# Editing a minibinder against an Achromobacter AlpA family protein

The target was an AlpA family phage regulatory protein from Achromobacter.

Target sequence: MSAEFRIEPVYVDLPTVALITTLAESTIQAMVTRNEFPAPRELSGRRVGYLYAEVVEWAASRPRSTILPPCNTGAKKRRRAPARSAGG

Starting binder: SITQKDLQKIFKNPDKFAKALAEIPGLPESAQKFIKSFEENGHPDNGDKLKVIHENPPVVKKAIDKIS

All structures and all effects of sequence changes described here were computed, not measured.

## Binder helix 4

In step 1, Gly47→Ile/His54→Leu was predicted to boost binding and became the incumbent, the best design so far. Gly47 had made no steady contact, whereas Ile47 packed against target Ala59 and Ala60. Leu54 kept the histidine's contacts with target Ile7 and Tyr52 and traded Val56 for Ala53. The pose shifted: binder Ile53 and the backbone of binder Leu50 engaged target Tyr52, while binder Leu7 left target Pro9. Greasier side chains plausibly suited this nonpolar surface, though neither edit could be credited alone.

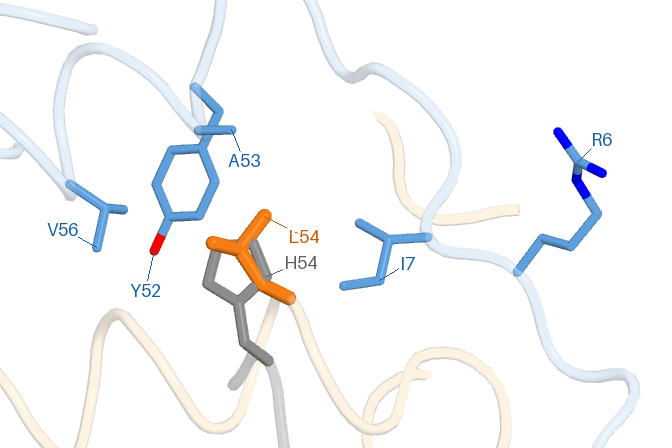
His54→Leu near target Ile7, Tyr52, Ala53 and Val56, with the old side chain gray, the new one orange and target residues blue. These views use one predicted model apiece and draw its polar contacts as dashes; the discussion ignores those that don't recur across predictions.

In step 2, the variant His43→Lys/Leu50→Ala/Lys51→Leu was predicted to be strongly affinity-lowering, with no reliable pose. Leu50 had packed against target Tyr52 and Val56, Lys51 had grazed that valine, and His43 sat in a loop without steady contact. Shrinking Leu50 could have cost packing, but the three effects were entangled.

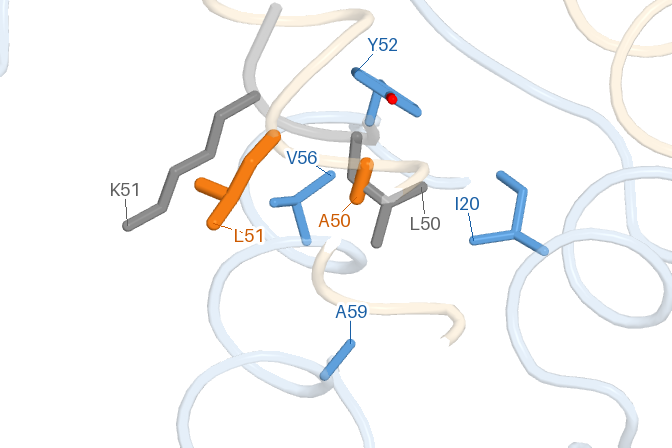
Leu50→Ala/Lys51→Leu beside target Ile20, Tyr52, Val56 and Ala59.

Step 3 tried Leu50→Ala/Lys51→Leu alone, after which the binder was expected to bind more loosely. Ala50 kept its backbone hydrogen bond to target Tyr52 but no longer packed against that residue. Leu51 settled on target Val56, and binder Asn46 bonded to the backbone of target Ile20, without making up the difference. The milder loss suggested that His43→Lys had added to the damage in step 2.

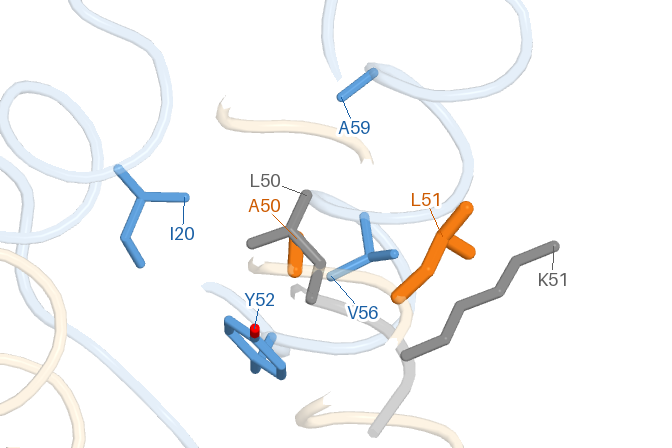
Leu50→Ala/Lys51→Leu with target Ile20, Tyr52, Val56 and Ala59.

## Helices 1, 3 and 4 and the binder's N-terminus

Step 4 tested Gln8→Phe/Phe11→Leu/Leu54→Gly on the target: a large predicted impairment, with no dependable pose. Phenylalanine could not supply Gln8's hydrogen bond to target Thr16, and leucine offered less surface than Phe11 to target Leu19 and Ile20. Glycine removed the Leu54 side chain altogether, so both contacting helices were probably weakened.

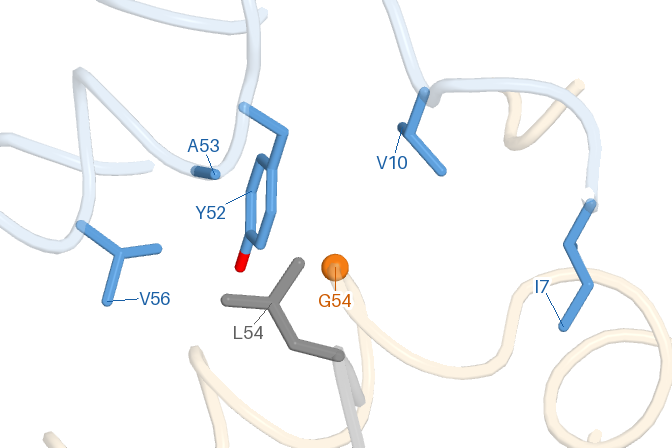
Leu54→Gly near target Ile7, Val10, Tyr52, Ala53 and Val56.

Swapped into the incumbent in step 5, Ser37→Asp/Glu55→Lys was predicted to impair binding severely, leaving the docking uncertain. Neither original residue had touched the target steadily, so the contacts offered no explanation. Altered charge, including the reversal at position 55, was one possibility.

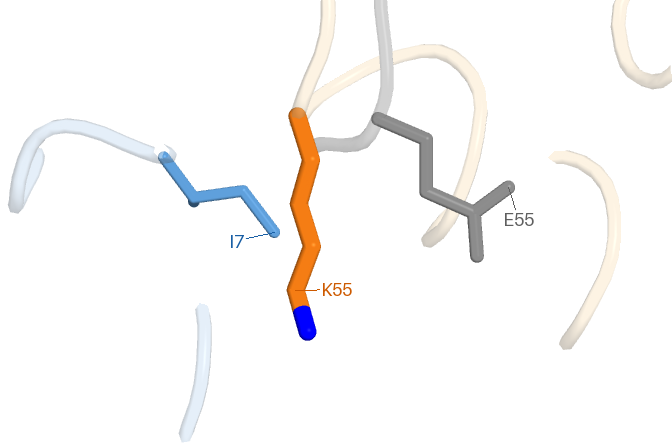
Glu55→Lys near target Ile7, with the variant laid onto the earlier pose.

The variant of step 6, Thr3→Pro/Leu54→Ile, came out as strongly affinity-lowering in the prediction and had no trustworthy pose. Thr3 had only brushed target Val10, while Leu54 had lain against target Ile7, Tyr52 and Ala53. Isoleucine is similarly greasy but branches next to the backbone, which may have spoiled that fit. Proline could also have disturbed the entry to helix 1.

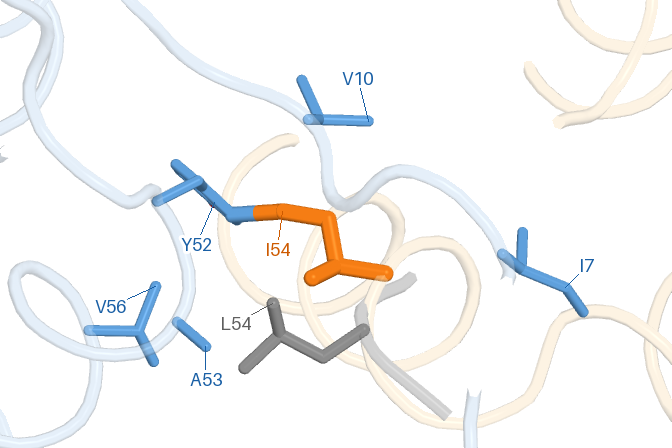
Leu54→Ile among target Ile7, Val10, Tyr52, Ala53 and Val56.

After Gln4→Pro/Leu54→Ile in step 7, the binder was expected to bind far more loosely and could not be placed with confidence. Gln4 had packed on target Val12, Asp13 and Thr16 and hydrogen-bonded to the last two, including the Asp13 backbone. Proline cannot reproduce those bonds, but Ile54, shared with step 6, remained a suspect too.

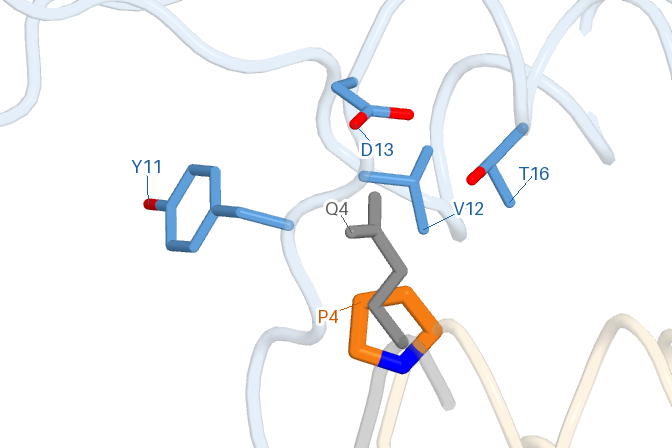
Gln4→Pro near target Tyr11, Val12, Asp13 and Thr16, with the variant overlaid on the earlier pose.

Step 8 brought Ile2→Met/Leu7→Asp/Ile53→Pro: a major impairment by prediction, with no clear binding mode. Ile2 had rested on target Val10, and both Leu7 and Ile53 on target Tyr52. Aspartate put a charge where a hydrocarbon had met the tyrosine, and proline probably distorted helix 4.

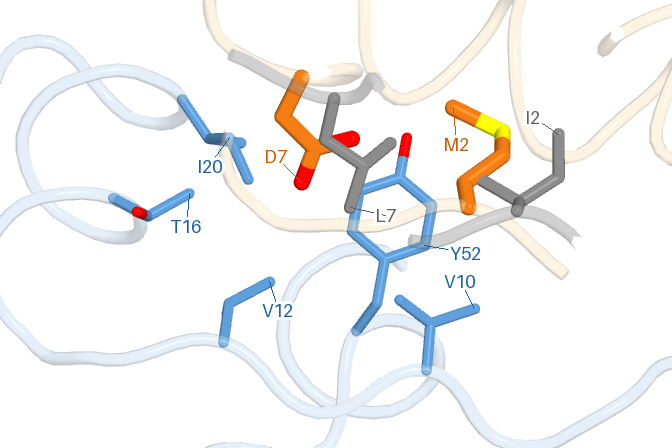
Leu7→Asp and Ile2→Met near target Val10, Val12, Thr16, Ile20 and Tyr52, with the variant laid onto the earlier pose.

Introduced in step 9, Gln4→Ser/Phe11→Pro/Ile47→Val sharply reduced predicted binding, and no reliable pose emerged. Serine was probably too short for Gln4's hydrogen bonds. Proline removed the ring that had covered target Leu19 and Ile20 and threatened helix 1, while valine had less reach toward target Ala59 and Ala60.

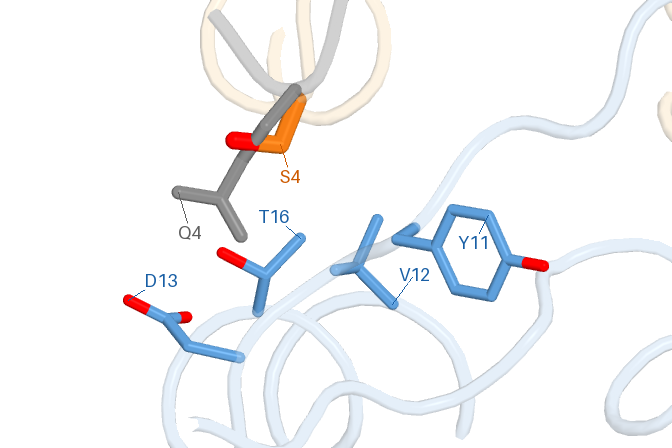
Gln4→Ser beside target Tyr11, Val12, Asp13 and Thr16, with the variant superimposed on the earlier pose.

In step 10, the variant Phe11→Leu/Lys51→Ala was computed to be strongly affinity-lowering, again without a convincing pose. Because Lys51 had made only glancing contact with target Val56, Phe11 was the likelier cause. Leucine may have been too small to replace its ring against target Leu19 and Ile20, consistent with step 4.

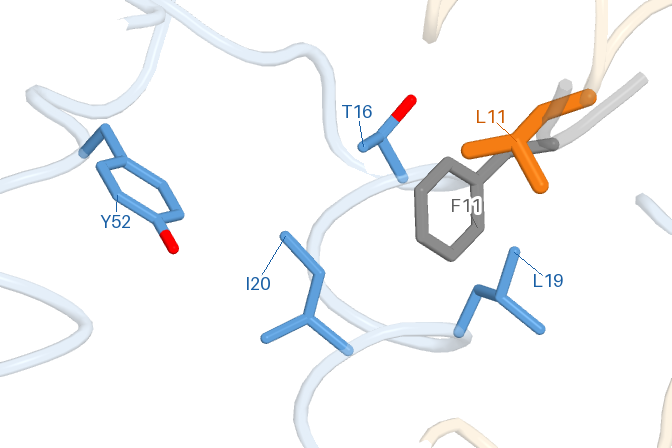
Phe11→Leu near target Thr16, Leu19, Ile20 and Tyr52.

## Position 54 and the residues around it

After Gln8→Met/Lys51→Arg/Leu54→Glu in step 11, the binder was predicted to bind much more loosely, and its placement was unresolved. Methionine gave up Gln8's hydrogen bond to target Thr16, while arginine preserved the charge at position 51. Glutamate brought a carboxylate to the largely nonpolar patch of target Ile7, Tyr52 and Ala53, where shedding water would probably be costly.

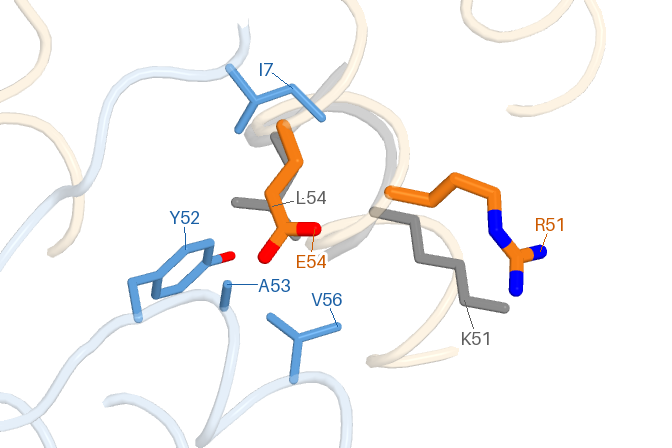
Leu54→Glu and Lys51→Arg near target Ile7, Tyr52, Ala53 and Val56, with the variant laid onto the earlier pose.

Step 12 tested Lys12→Arg/Leu54→Phe: a predicted impairment. Arg12 packed on target Leu19 as lysine had, but Phe54 retained only target Ile7, losing Tyr52 and Ala53. Binder Leu50 also lost its backbone bond to target Tyr52, and binder Gln4 its packing on target Asp13. The ring seemed too bulky to sit where leucine had.

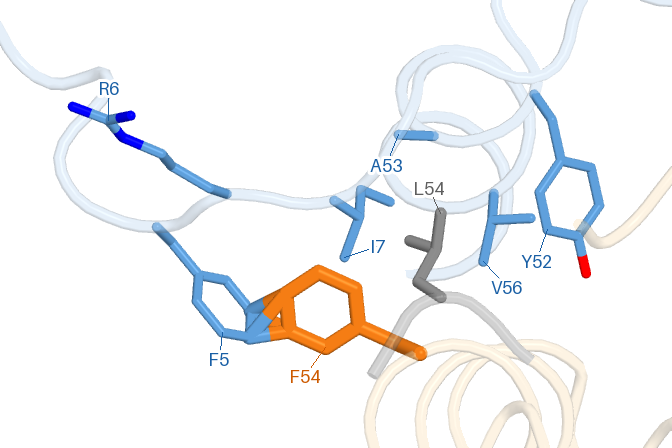
Leu54→Phe with target Phe5, Arg6, Ile7, Tyr52, Ala53 and Val56.

Swapped into the incumbent in step 13, Glu23→Asp/Lys49→Met/Leu50→Ala improved predicted binding, and all three edits were carried forward. Positions 23 and 49 had no steady target contact before or after. As in step 3, Ala50 kept the backbone bond to target Tyr52 and the packing on Val56, and binder Asn46 bonded to the target's Ile20 backbone. Meanwhile, binder Gln4 lost its packing and side-chain bond with target Asp13, and binder Gln8 left target Leu19. These contacts did not explain the gain, but they showed that position 50 could be small in this setting.

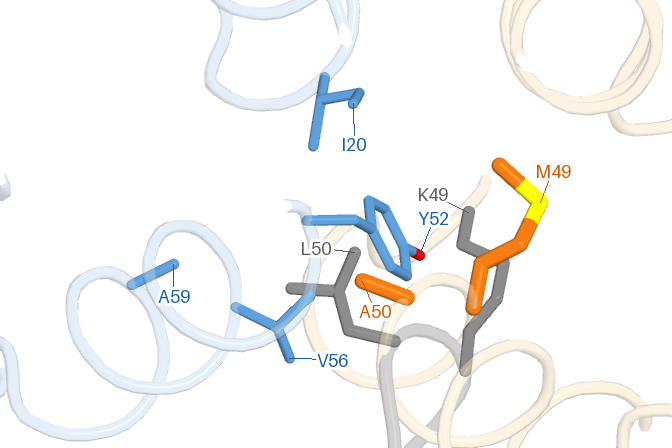
Leu50→Ala and Lys49→Met near target Ile20, Tyr52, Val56 and Ala59.

The variant of step 14, Ile2→Gln/Gln4→Ile/Leu54→Phe, was predicted to be heavily affinity-lowering and yielded no credible pose. Ile2 had by then only skimmed target Val10. Isoleucine at position 4 could not make the glutamine's bonds to target Thr16 and the Asp13 backbone, which may have compounded the poor fit of Phe54 suspected in step 12.

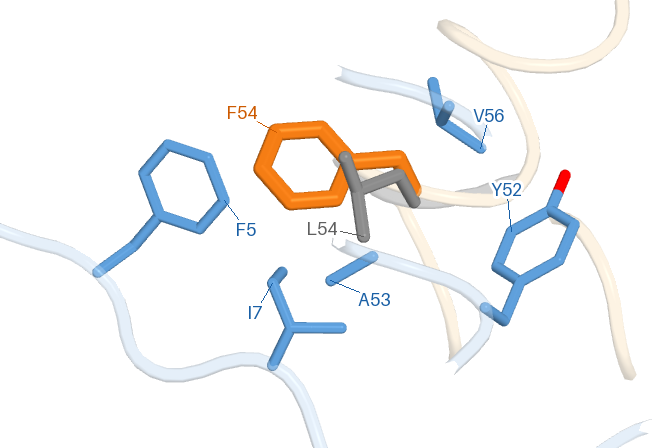
Leu54→Phe near target Phe5, Ile7, Tyr52, Ala53 and Val56, with the variant overlaid on the earlier pose.

## Contacts near target Leu19 and Val56

After Gln8→Leu/His43→Asn/Asn46→His in step 15, the binder was expected to bind about as before, and the incumbent stayed. Leu8 replaced a hydrogen bond to target Thr16 with packing, and position 43 remained out of contact. His46 kept the bond to the target's Ile20 backbone, added one to the Leu19 backbone and touched target Thr22. Gains and losses may have cancelled, but Gln8's bond was evidently dispensable here.

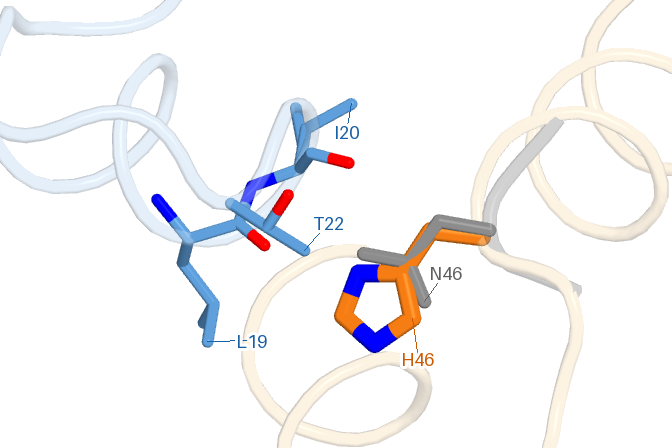
Asn46→His beside target Leu19, Ile20 and Thr22.

Step 16 tried Lys51→Leu/Pro58→Gly: a predicted wash, and it was not kept. Leu51 packed on target Val56 and Ala60, which lysine had only grazed, but binder Leu54 lost contact with target Tyr52. Position 58 made no steady contact either way. As in step 3, extra packing at position 51 came with no net benefit.

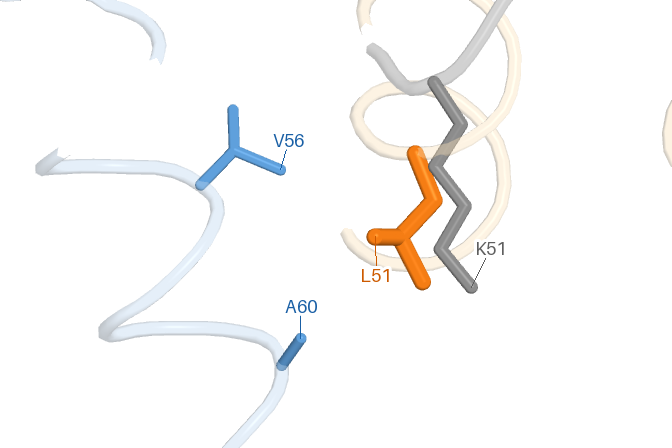
Lys51→Leu next to target Val56 and Ala60.

Placed in the incumbent in step 17, Leu7→Arg/Lys12→Gln/Ile53→Ala was predicted to impair binding greatly, leaving no dependable pose. Lys12 had lain against target Leu19, and Leu7 and Ile53 against target Tyr52. As in step 8, charging position 7 while removing Ile53 probably stripped nonpolar cover from the tyrosine.

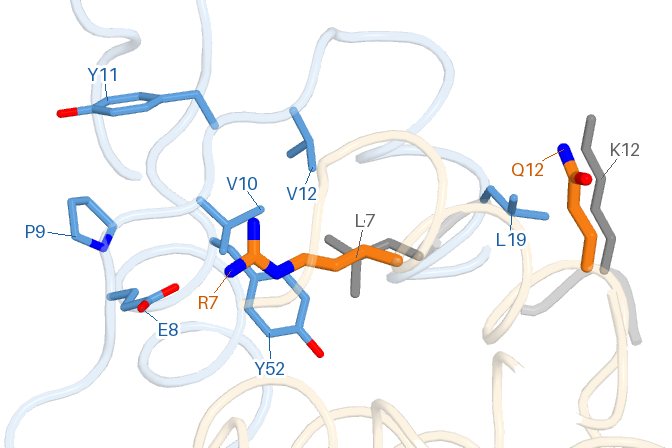
Leu7→Arg and Lys12→Gln near target Val10, Val12, Leu19 and Tyr52, with the variant laid onto the earlier pose.

## Outlying positions and the end of helix 4

In step 18, the variant Ser37→Asp/Glu39→Lys/Val60→Ala was predicted to be affinity-enhancing and became the incumbent. None of these positions contacted the target steadily before or after. Binder Lys51 now packed on target Val56, but the cause of the gain was unclear and presumably indirect. Asp37's presence here cast suspicion on Glu55→Lys in step 5, although the backgrounds differed.

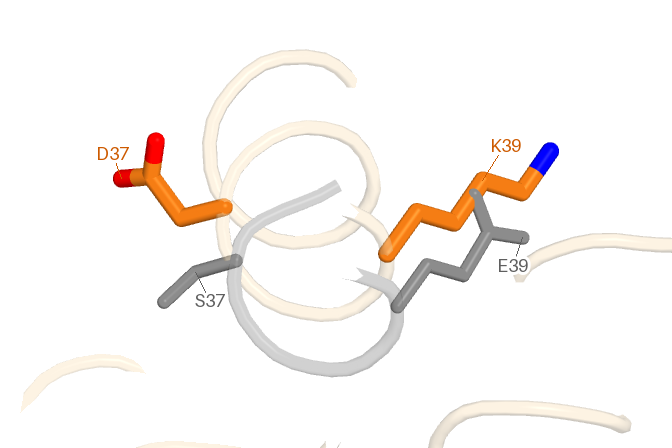
Glu39→Lys and Ser37→Asp, with no target residue close enough to be drawn.

After Pro44→Val/Leu54→Gln in step 19, the binder was expected to bind more loosely, and the edits were dropped. Position 44 stayed out of contact. Leu54 had packed on target Tyr52, Ala53 and Val56, whereas Gln54 reached only Ala53, suggesting that a polar amide was a poor match for this patch.

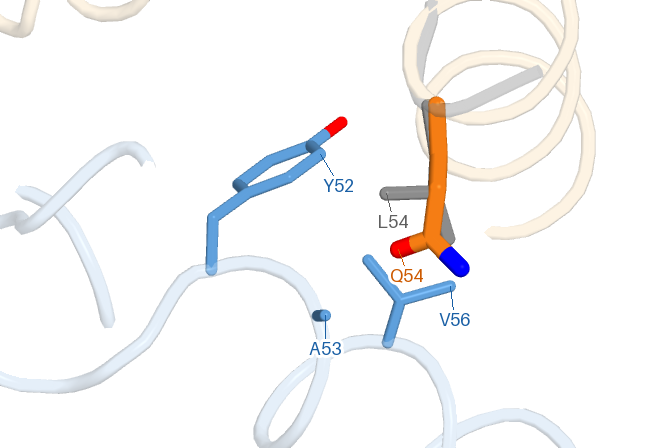
Leu54→Gln near target Tyr52, Ala53 and Val56, with the old binder laid onto the new pose.

## What the target wants from a binder

The best design was that of step 18, which also carried the edits of steps 1 and 13. Its predicted binding was far better than the starting binder's, and its modelled interface was confident.

Final binder: SITQKDLQKIFKNPDKFAKALADIPGLPESAQKFIKDFKENGHPDNIDMAKVILENPPVAKKAIDKIS

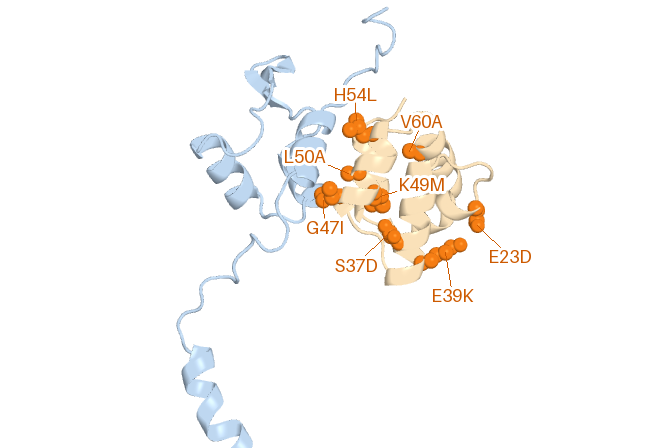
The final complex, with the target pale blue, the binder pale orange and side chains that differ from the start as orange spheres.

The predictions favored two binder helices with mostly nonpolar contacts and a few hydrogen bonds. On helix 1, they favored glutamine at position 4 for target Thr16 and the Asp13 backbone, leucine at 7 for target Tyr52, and phenylalanine at 11 for target Leu19 and Ile20. Lys12 also leaned on target Leu19, and position 8 could meet target Thr16 with glutamine or leucine.

On helix 4, they favored a hydrogen-bonding side chain at 46 for the backbone of target Leu19 and Ile20, and isoleucine at 47 over target Ala59 and Ala60. Alanine sufficed at 50, where the backbone bonded to target Tyr52, and lysine served at 51 beside target Val56. Position 54 did best with leucine against target Tyr52, Ala53 and Val56: every variant with a smaller, aromatic, beta-branched or polar replacement fared worse.

The predictions disfavored prolines in the contacting helices, charge at position 7, replacement of Gln4, Phe11 or Ile53, and possibly lysine at 43 or 55. Because edits always came in groups, these preferences remained inferences about individual positions.